Design review of a minibinder against a DUF892 family protein

The target is a DUF892 family protein from Nocardioidaceae.

Target sequence: MSEDTMDDEALHGYLQHHWAGAGAGTSLFRRVAGSHRDPETAATLARLADEVSEDRESLASIMKAVGARPSRIGTVAARVGAELGRLKPNGRILTRPPLTDVIELEALFLAVTGKLAGFELLRSVADTDHRLDVGLLDRLIARTERHRTELARLRLIVGHTRLTGSPAGRQTS

Starting binder sequence: SDDNTEVTIDKNGNFSFLFPDLGMYVSVYKDEDGKYILDIYTYADGVETLDTYEISEDQRNRLYKIAEDELN

Co-folded model of the target and the binder:
Amino acid sequence: MSEDTMDDEALHGYLQHHWAGAGAGTSLFRRVAGSHRDPETAATLARLADEVSEDRESLASIMKAVGARPSRIGTVAARVGAELGRLKPNGRILTRPPLTDVIELEALFLAVTGKLAGFELLRSVADTDHRLDVGLLDRLIARTERHRTELARLRLIVGHTRLTGSPAGRQTS
Amino acid sequence: SDDNTEVTIDKNGNFSFLFPDLGMYVSVYKDEDGKYILDIYTYADGVETLDTYEISEDQRNRLYKIAEDELN
Repeated sequence: MSEDTMDDEALHGYLQHHWAGAGAGTSLFRRVAGSHRDPETAATLARLADEVSEDRESLASIMKAVGARPSRIGTVAARVGAELGRLKPNGRILTRPPLTDVIELEALFLAVTGKLAGFELLRSVADTDHRLDVGLLDRLIARTERHRTELARLRLIVGHTRLTGSPAGRQTS
Repeated sequence: SDDNTEVTIDKNGNFSFLFPDLGMYVSVYKDEDGKYILDIYTYADGVETLDTYEISEDQRNRLYKIAEDELN
């Protein structure tokens, strides 16, 4: 066993923080994918939603390996908020601002960036604690970096269209 | 954080979420006509609002599951 001592209380608190964020993030991905107007982008977001959901199950496994249990307190507001985001406007006037698509993609990009930061910190201390699976963390980091790259590209494509009135993909020279 | 979050389910299956950190109270109940009603109370910057929706049984059940998961 490692001779170094992990501060389990601090580790568990950090993991609970990211568990709540992962729940909110998964729900946001599915909501944005379901509401996005461009079919190709929506399909990409749906695939990312599935992969992010798988990564959340991997996070649960990491938590269990270090004696942590996923807390439900941090995810209740996020899960309810995601359901409220699916409501049809029957007593309210809902105007979709022109940049809503861009803002949603920015929110996803930031959520994935925070997820990446979480896995990177865990990876940086994995030599101290053999309960942290280095191979799993490396795979999670690599996938999360790919997700961030995909969202960055989508955000700029959609943002270009919304800010200029011209789709970025129509340029040939 | 959800530190002050309160969740209730009564014996009639009506349920609620209180989110003080978000200034929000969400209540789901069945009206006298058997329709599922969702009330959202929001408290922000000295403004109190109420938004009311009729929701489907499927959406009621998804919200109920969240409340049930929190209480178990």

The structures and binding effects described here are all computed predictions, not measurements.

1. Swapping I40V, D51E, R62P and L63A into the starting binder is predicted to impair binding severely. Originally, strand residues Ile40 and Asp51 meet target Leu84 and Arg92, respectively. On the binder's helix, Arg62 forms a salt bridge with target Glu83, and Leu63 lies against target Val80 and Glu83. The variant cannot be placed reliably. Proline removes a charge and tends to break helices, while valine and alanine offer less nonpolar surface, so several causes are plausible.

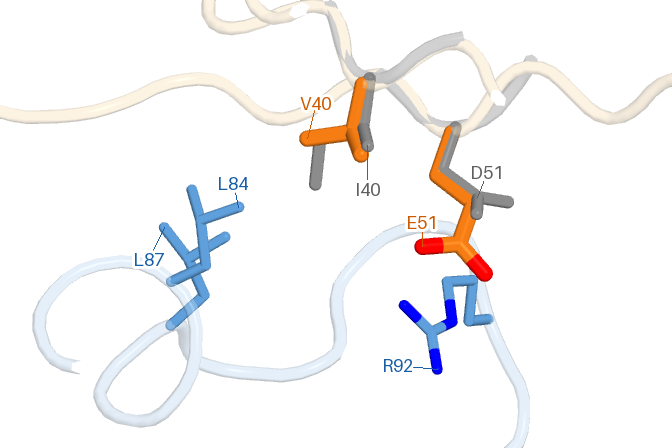
D51E and I40V are overlaid on the earlier pose, with old side chains gray, new ones orange, and target Leu84, Leu87 and Arg92 blue. Dashes in these pictures mark polar contacts in a single prediction; some don't hold up in repeat predictions, and the text doesn't count them.

2. With F17M and L63G, the variant ranks far below the starting design, which remains the current lead. Binder Phe17, on the second strand, covers target Val76 and Val80, and binder Leu63 also reaches Val80. No dependable complex emerges. Trading a rigid ring for a flexible chain may loosen this hydrophobic cluster, and glycine may both leave a gap and destabilize the helix.

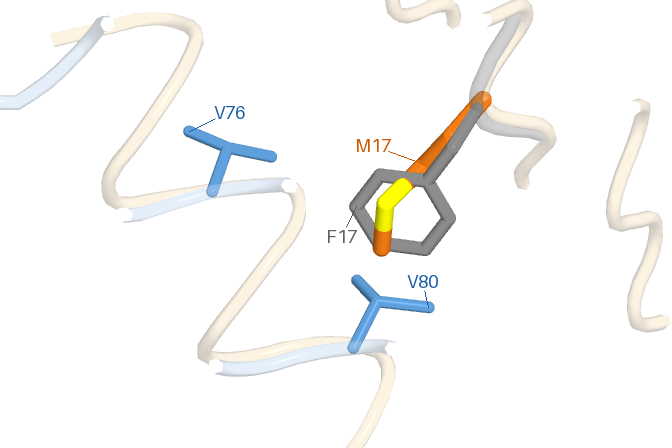
F17M is overlaid on the earlier pose beside target Val76 and Val80.

3. The pair T42K and E70Y is predicted to be harmful. In the current lead, Thr42 on the fourth strand has no consistent partner, while Glu70 near the helix end rests against target Val76. The variant's position is uncertain, so its contacts cannot be read. A long, charged lysine may suit the strand poorly, but this comparison cannot separate the swaps.

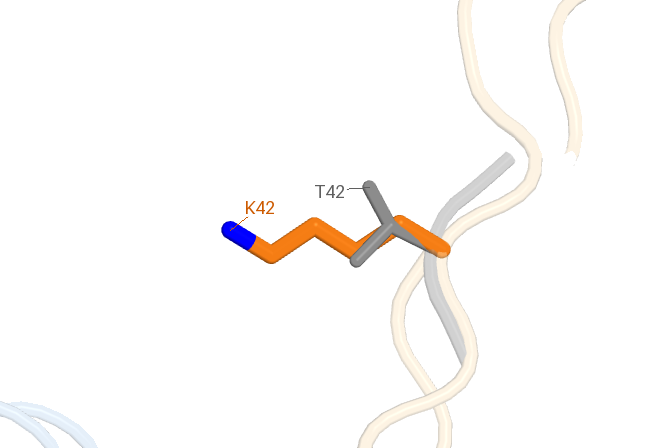
T42K is overlaid on the earlier pose, with no target residue near enough to draw.

4. On its own, Y53V ranks lower than the current lead. Binder Tyr53 extends from the fifth strand to target Leu87 and Arg92, and with valine the binding arrangement is no longer well defined. Valine generally suits strands, so the likelier problem is reach: an aromatic ring can span a leucine and the hydrocarbon stem of an arginine, which a short branched side chain may fail to do.

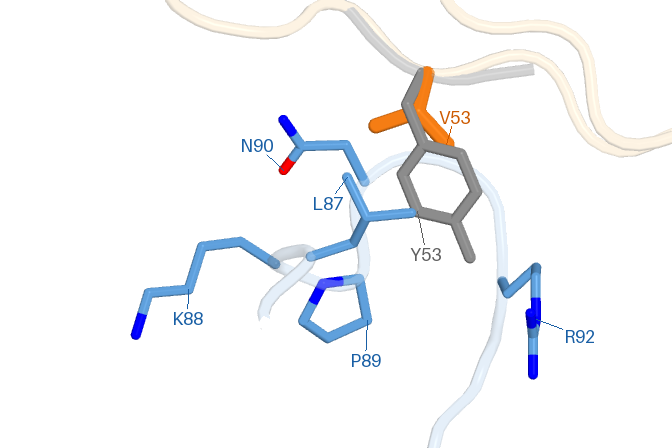
Y53V is overlaid on the earlier pose near target Leu87, Asn90 and Arg92.

5. Combining T5Y with D51Q is predicted to be very harmful. Binder Thr5, in the N-terminal loop, only grazes target Val76, and binder Asp51 forms a salt bridge with target Arg92. The variant yields no trustworthy placement. Glutamine gives up a negative charge beside a basic part of the target, and tyrosine could crowd the loop. Either might contribute.

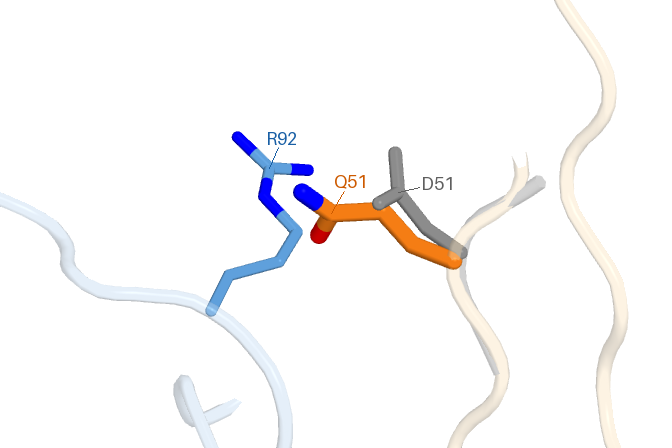
D51Q is overlaid on the earlier pose next to target Arg92.

6. Together, F19L, T42I, Q59F and E70Y are predicted to improve binding, and all four carry forward as the current lead. Binder Leu19 still covers target Val76, Ala77 and Val80, and binder Tyr70 stays on Val76. Unlike threonine, Ile42 sits steadily against target Leu28 and Arg31. On the helix, Phe59 exchanges glutamine's hydrogen bond to the target Glu83 backbone for packing against Glu83, Arg86, Leu87 and Asn90. Greater nonpolar burial is a plausible reason, though no swap is isolated. The binder also shifts: its Ser1, Thr5 and Asp21 engage target Arg72, Val76 and Ile73, respectively, while the losses include its Asp51 salt bridge to target Arg92, which therefore seems dispensable.

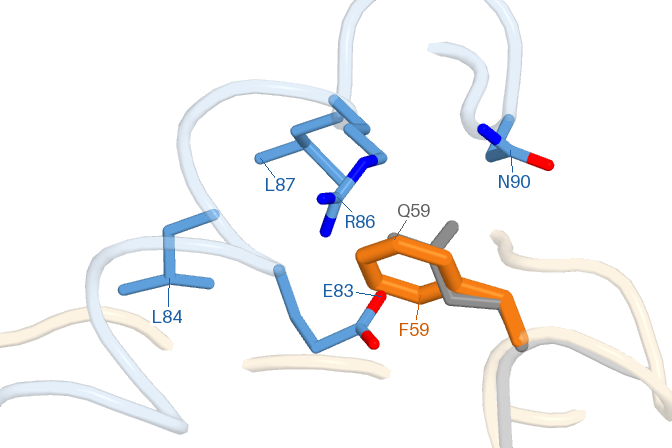
Q59F appears with target Glu83, Arg86, Leu87 and Asn90, with the old binder overlaid on the new pose.

7. The variant carrying D2I, F17L, E54I and R62Q ranks far lower. In the current lead, Asp2 hydrogen-bonds to the backbone of target Thr75 and Val76, while binder Glu54 and Arg62 form salt bridges with target Arg92 and Glu83, respectively. The replacements cannot make those same bonds, and Leu17 removes the ring over the target's valines. These losses could add up, but without a reliable complex their shares are unknown.

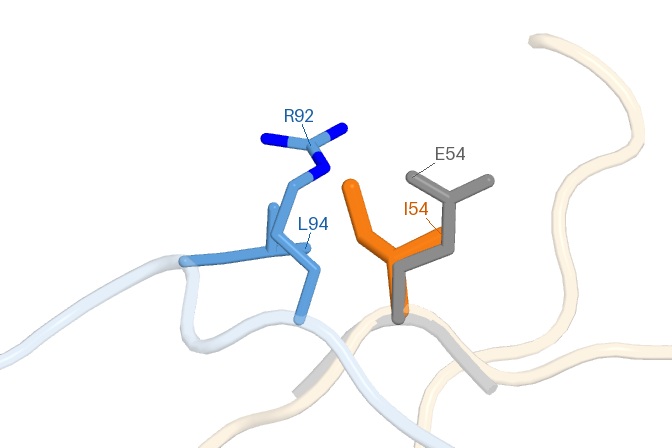
E54I is overlaid on the earlier pose beside target Arg92 and Leu94.

8. The single swap D45Y is predicted to be helpful and joins the current lead. Asp45, in a binder loop, has no lasting contact with the target, whereas tyrosine lies against target Leu110 and Ala111. Its ring probably suits this nonpolar helical surface better than a short, charged side chain that prefers water. Elsewhere, binder Asp51 gains contact with target Ile93.

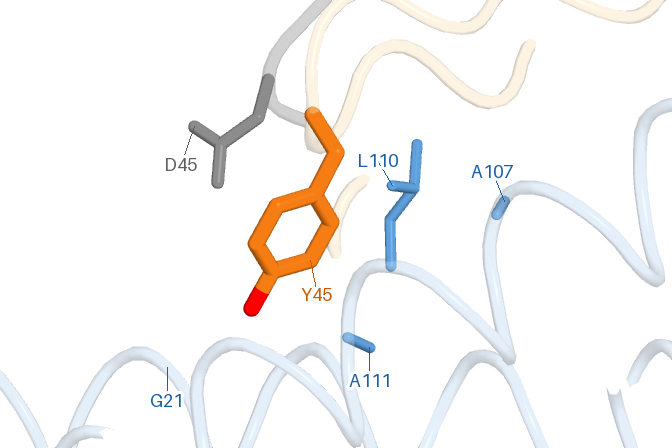
D45Y is shown with target Gly21, Ala107, Leu110 and Ala111.

9. Adding E48L and E54D gives a variant that ranks higher, so both swaps are kept. On the binder's fifth strand, Glu48 only brushes target Ile103, and Leu48 has no steady partner. Asp54 retains glutamate's backbone hydrogen bond and salt bridge with target Arg92, along with its packing against target Leu94. These local contacts do not explain the gain. A subtle resettling might: binder Ile42 and Ala44 now touch target Ser27 and Ala24, respectively, and binder Tyr45 hydrogen-bonds to target His18, although some contacts disappear, including Tyr45's with target Leu110.

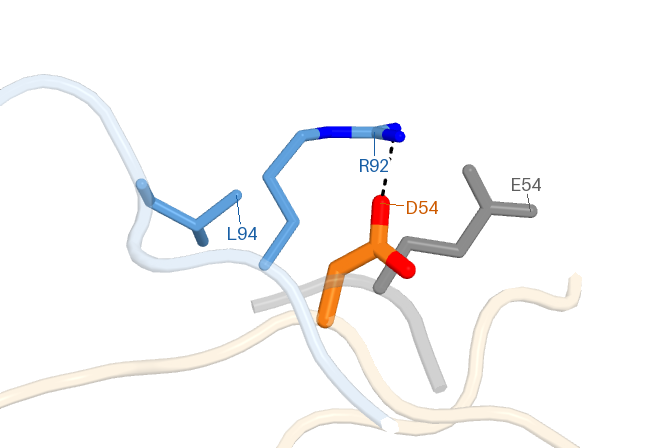
E54D is shown beside target Arg92 and Leu94.

10. The set L19W, I40S, I42Y and I66Y is predicted to impair binding greatly. All four binder positions supply aliphatic packing in the current lead: Leu19 on the target's Val76 patch, Ile40 on its Leu84, Ile42 around its Leu28, and Ile66 on its Arg79 and Val80. The variant has no clear binding arrangement. Large aromatics may overfill these sites, while serine probably leaves Leu84 poorly covered.

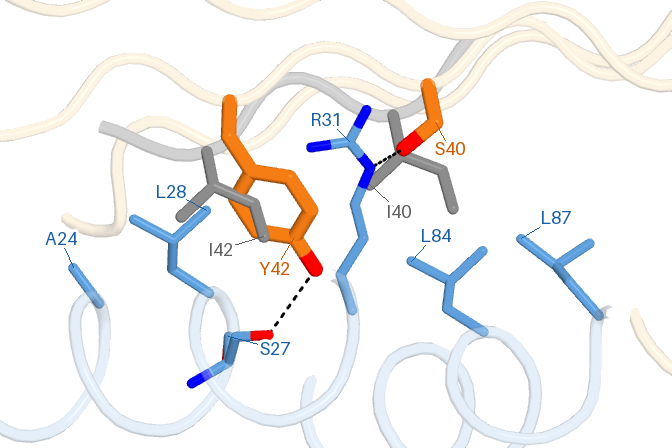
I42Y and I40S are shown with target Ser27, Leu28, Arg31 and Leu84.

11. N12D is predicted to be harmless, ranking about level with the current lead, and is not carried forward. Neither asparagine nor aspartate at this binder loop position contacts the target consistently. The two are similar in size, and the added charge presumably matters little away from the interface.

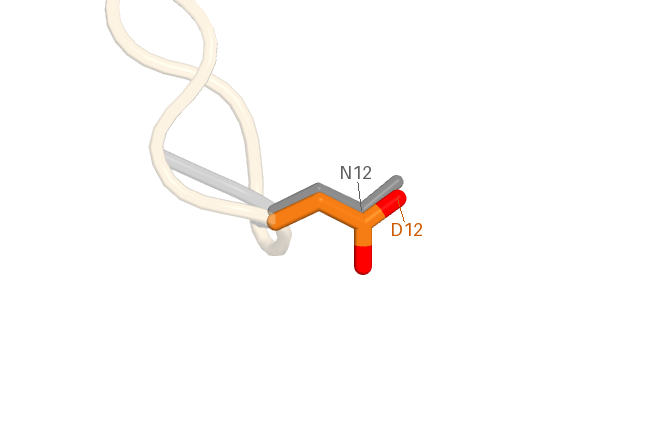
N12D is shown with no target residue close enough to draw.

12. With S1L, L19V, D54W and R62K, the variant ranks much lower. Before the swaps, binder Ser1 makes a backbone hydrogen bond with target Arg72, Leu19 covers the target's valine patch, and binder Asp54 and Arg62 supply salt bridges. Afterwards the placement is unresolved. Tryptophan cannot pair with the charge of target Arg92, valine shortens the reach of position 19, and lysine keeps arginine's charge but alters its geometry. Any of these could matter.

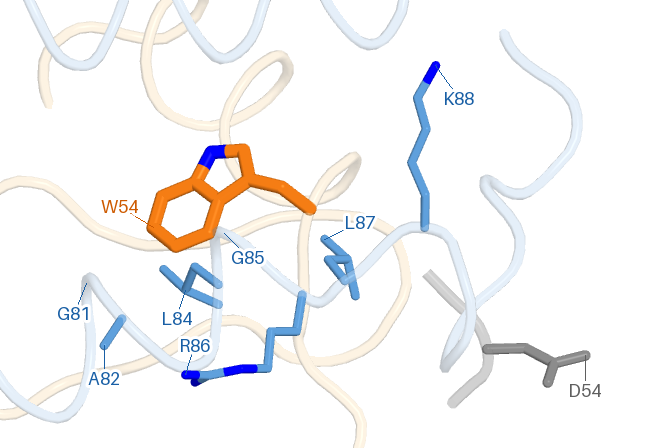
D54W is overlaid on the earlier pose, with target residues including Leu84, Arg86, Leu87 and Lys88.

13. D21E alone is predicted to be strongly harmful. Binder Asp21, in a loop, touches target Ile73 and hydrogen-bonds to the backbone of target Gly74. Glutamate touches Ile73 and Ala77 but loses that bond. More distant contacts also go, including binder Ile42 with target Ser27 and the hydrogen bond from binder Tyr45 to target His18. Since charge is unchanged, the extra methylene probably misplaces the carboxylate and disturbs how the binder sits.

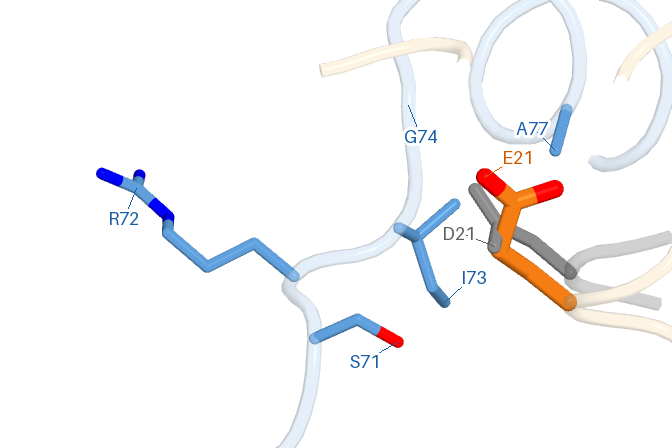
D21E is shown near target Arg72, Ile73, Gly74 and Ala77.

14. The V26Y variant ranks far below the current lead. Val26, on the binder's third strand, barely reaches target Val80 and Leu84, while tyrosine presses against both. Binder Phe59 also gains contact with Leu84, but binder Met24 loses it, and binder Leu22 and Ile42 lose their contacts with target Ser27. The ring may act as a wedge, adding local packing at the expense of the surrounding fit.

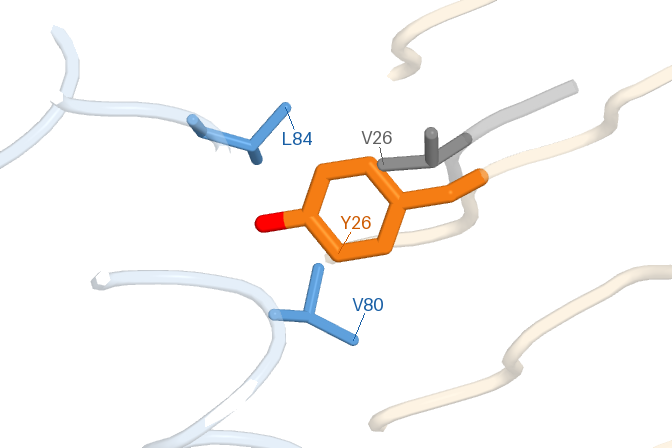
V26Y is shown with target Val80 and Leu84.

15. Introducing F17M, D21Q, I40M and I66W is predicted to impair binding sharply. Binder Met17 only skims target Val76, where phenylalanine covers both Val76 and Val80. Gln21 keeps target Ile73 but lacks the Gly74 hydrogen bond, Met40 still meets target Leu84, and Trp66 keeps target Arg79 but loses Val80. Binder Thr5 and Leu19 also leave Val76. Poorer coverage of the valines and the missing bond, which echoes D21E, are both plausible causes.

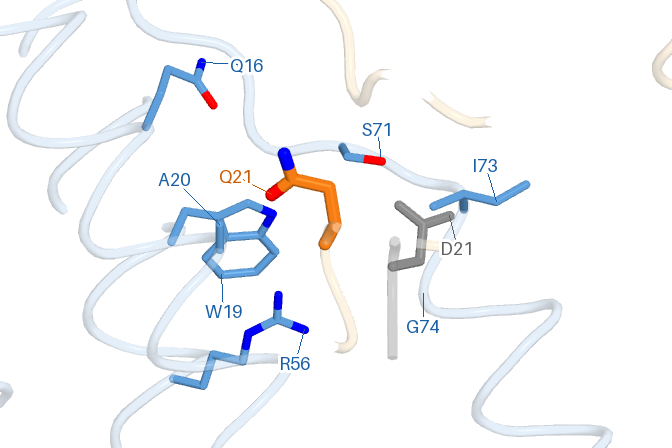
D21Q is shown with target residues including Ser71, Ile73 and Gly74.

16. The combination D2R, L22N, M24R and I40V ranks far lower. Binder Arg2 loses aspartate's hydrogen bonds to the target backbone. Binder Leu22 lies on target Ala77 and bonds through its backbone to target Ser27, whereas Asn22 makes only glancing contacts. Arg24 and Val40 both keep target Leu84, and Arg24 adds a hydrogen bond to Ser27. Binder Tyr45 gains a bond to target Ala22, but binder Asp21 loses target Ile73 and Gly74. The new bonds apparently do not compensate for the loosened loops.

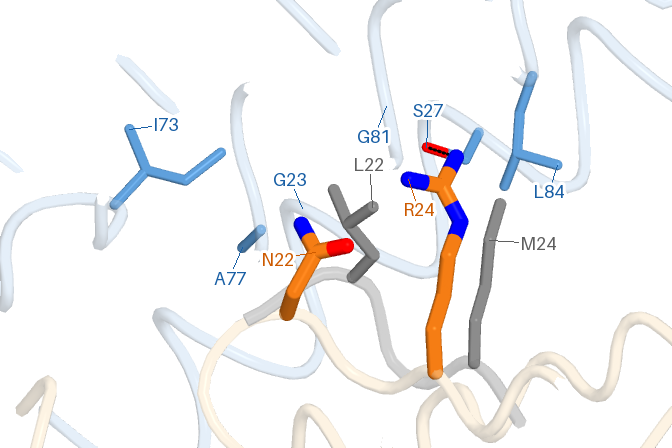
L22N and M24R are shown with target Ser27, Ile73, Ala77 and Leu84.

The best design overall is variant 9, which carries F19L, T42I, D45Y, E48L, E54D, Q59F and E70Y and ranks far higher than the start in predicted binding.

Final binder sequence: SDDNTEVTIDKNGNFSFLLPDLGMYVSVYKDEDGKYILDIYIYAYGVLTLDTYDISEDFRNRLYKIAEDYLN

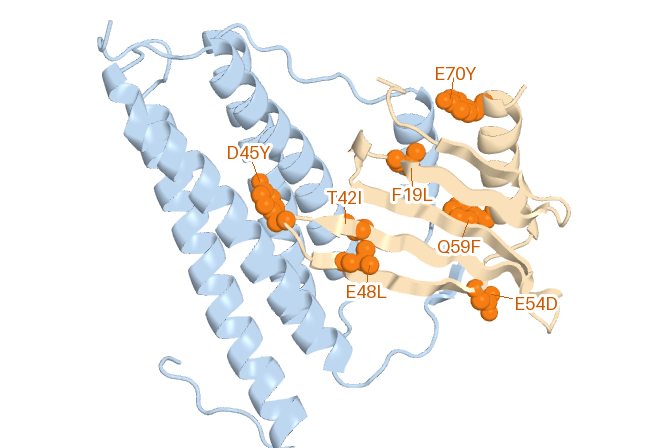
The whole final complex is shown with the target pale blue, the binder pale orange, and side chains that differ from the start as orange spheres.

The predictions favor a binder that covers the target's Val76, Ala77, Val80, Leu84 and Leu87 with closely fitted hydrophobic side chains, here including Phe17, Leu19, Ile40, Tyr53 and Ile66. Single swaps support tyrosine at binder position 53, and at position 45, where it reaches target His18 and Ala111. Nonpolar Ile42 and Phe59 extend the binder's packing, although their support comes only from a combined variant.

Around this surface, the predictions favor precisely placed polar groups. Binder Asp2 and Asp21 bond to the target backbone from Gly74 to Val76, with the clearest case for a short side chain at position 21. The binder's fifth strand pairs with the backbone of target Arg92 and Leu94. Acidic residues at binder positions 51, 54 and 69 face target arginines, and binder Arg62 faces target Glu83.

The changes most clearly disfavored in the binder are lengthening Asp21, putting a bulky ring in place of Val26 and shrinking Tyr53. Combined variants also caution against proline or glycine in the helix, removing several charged contacts together, and crowding aliphatic sites with large aromatics.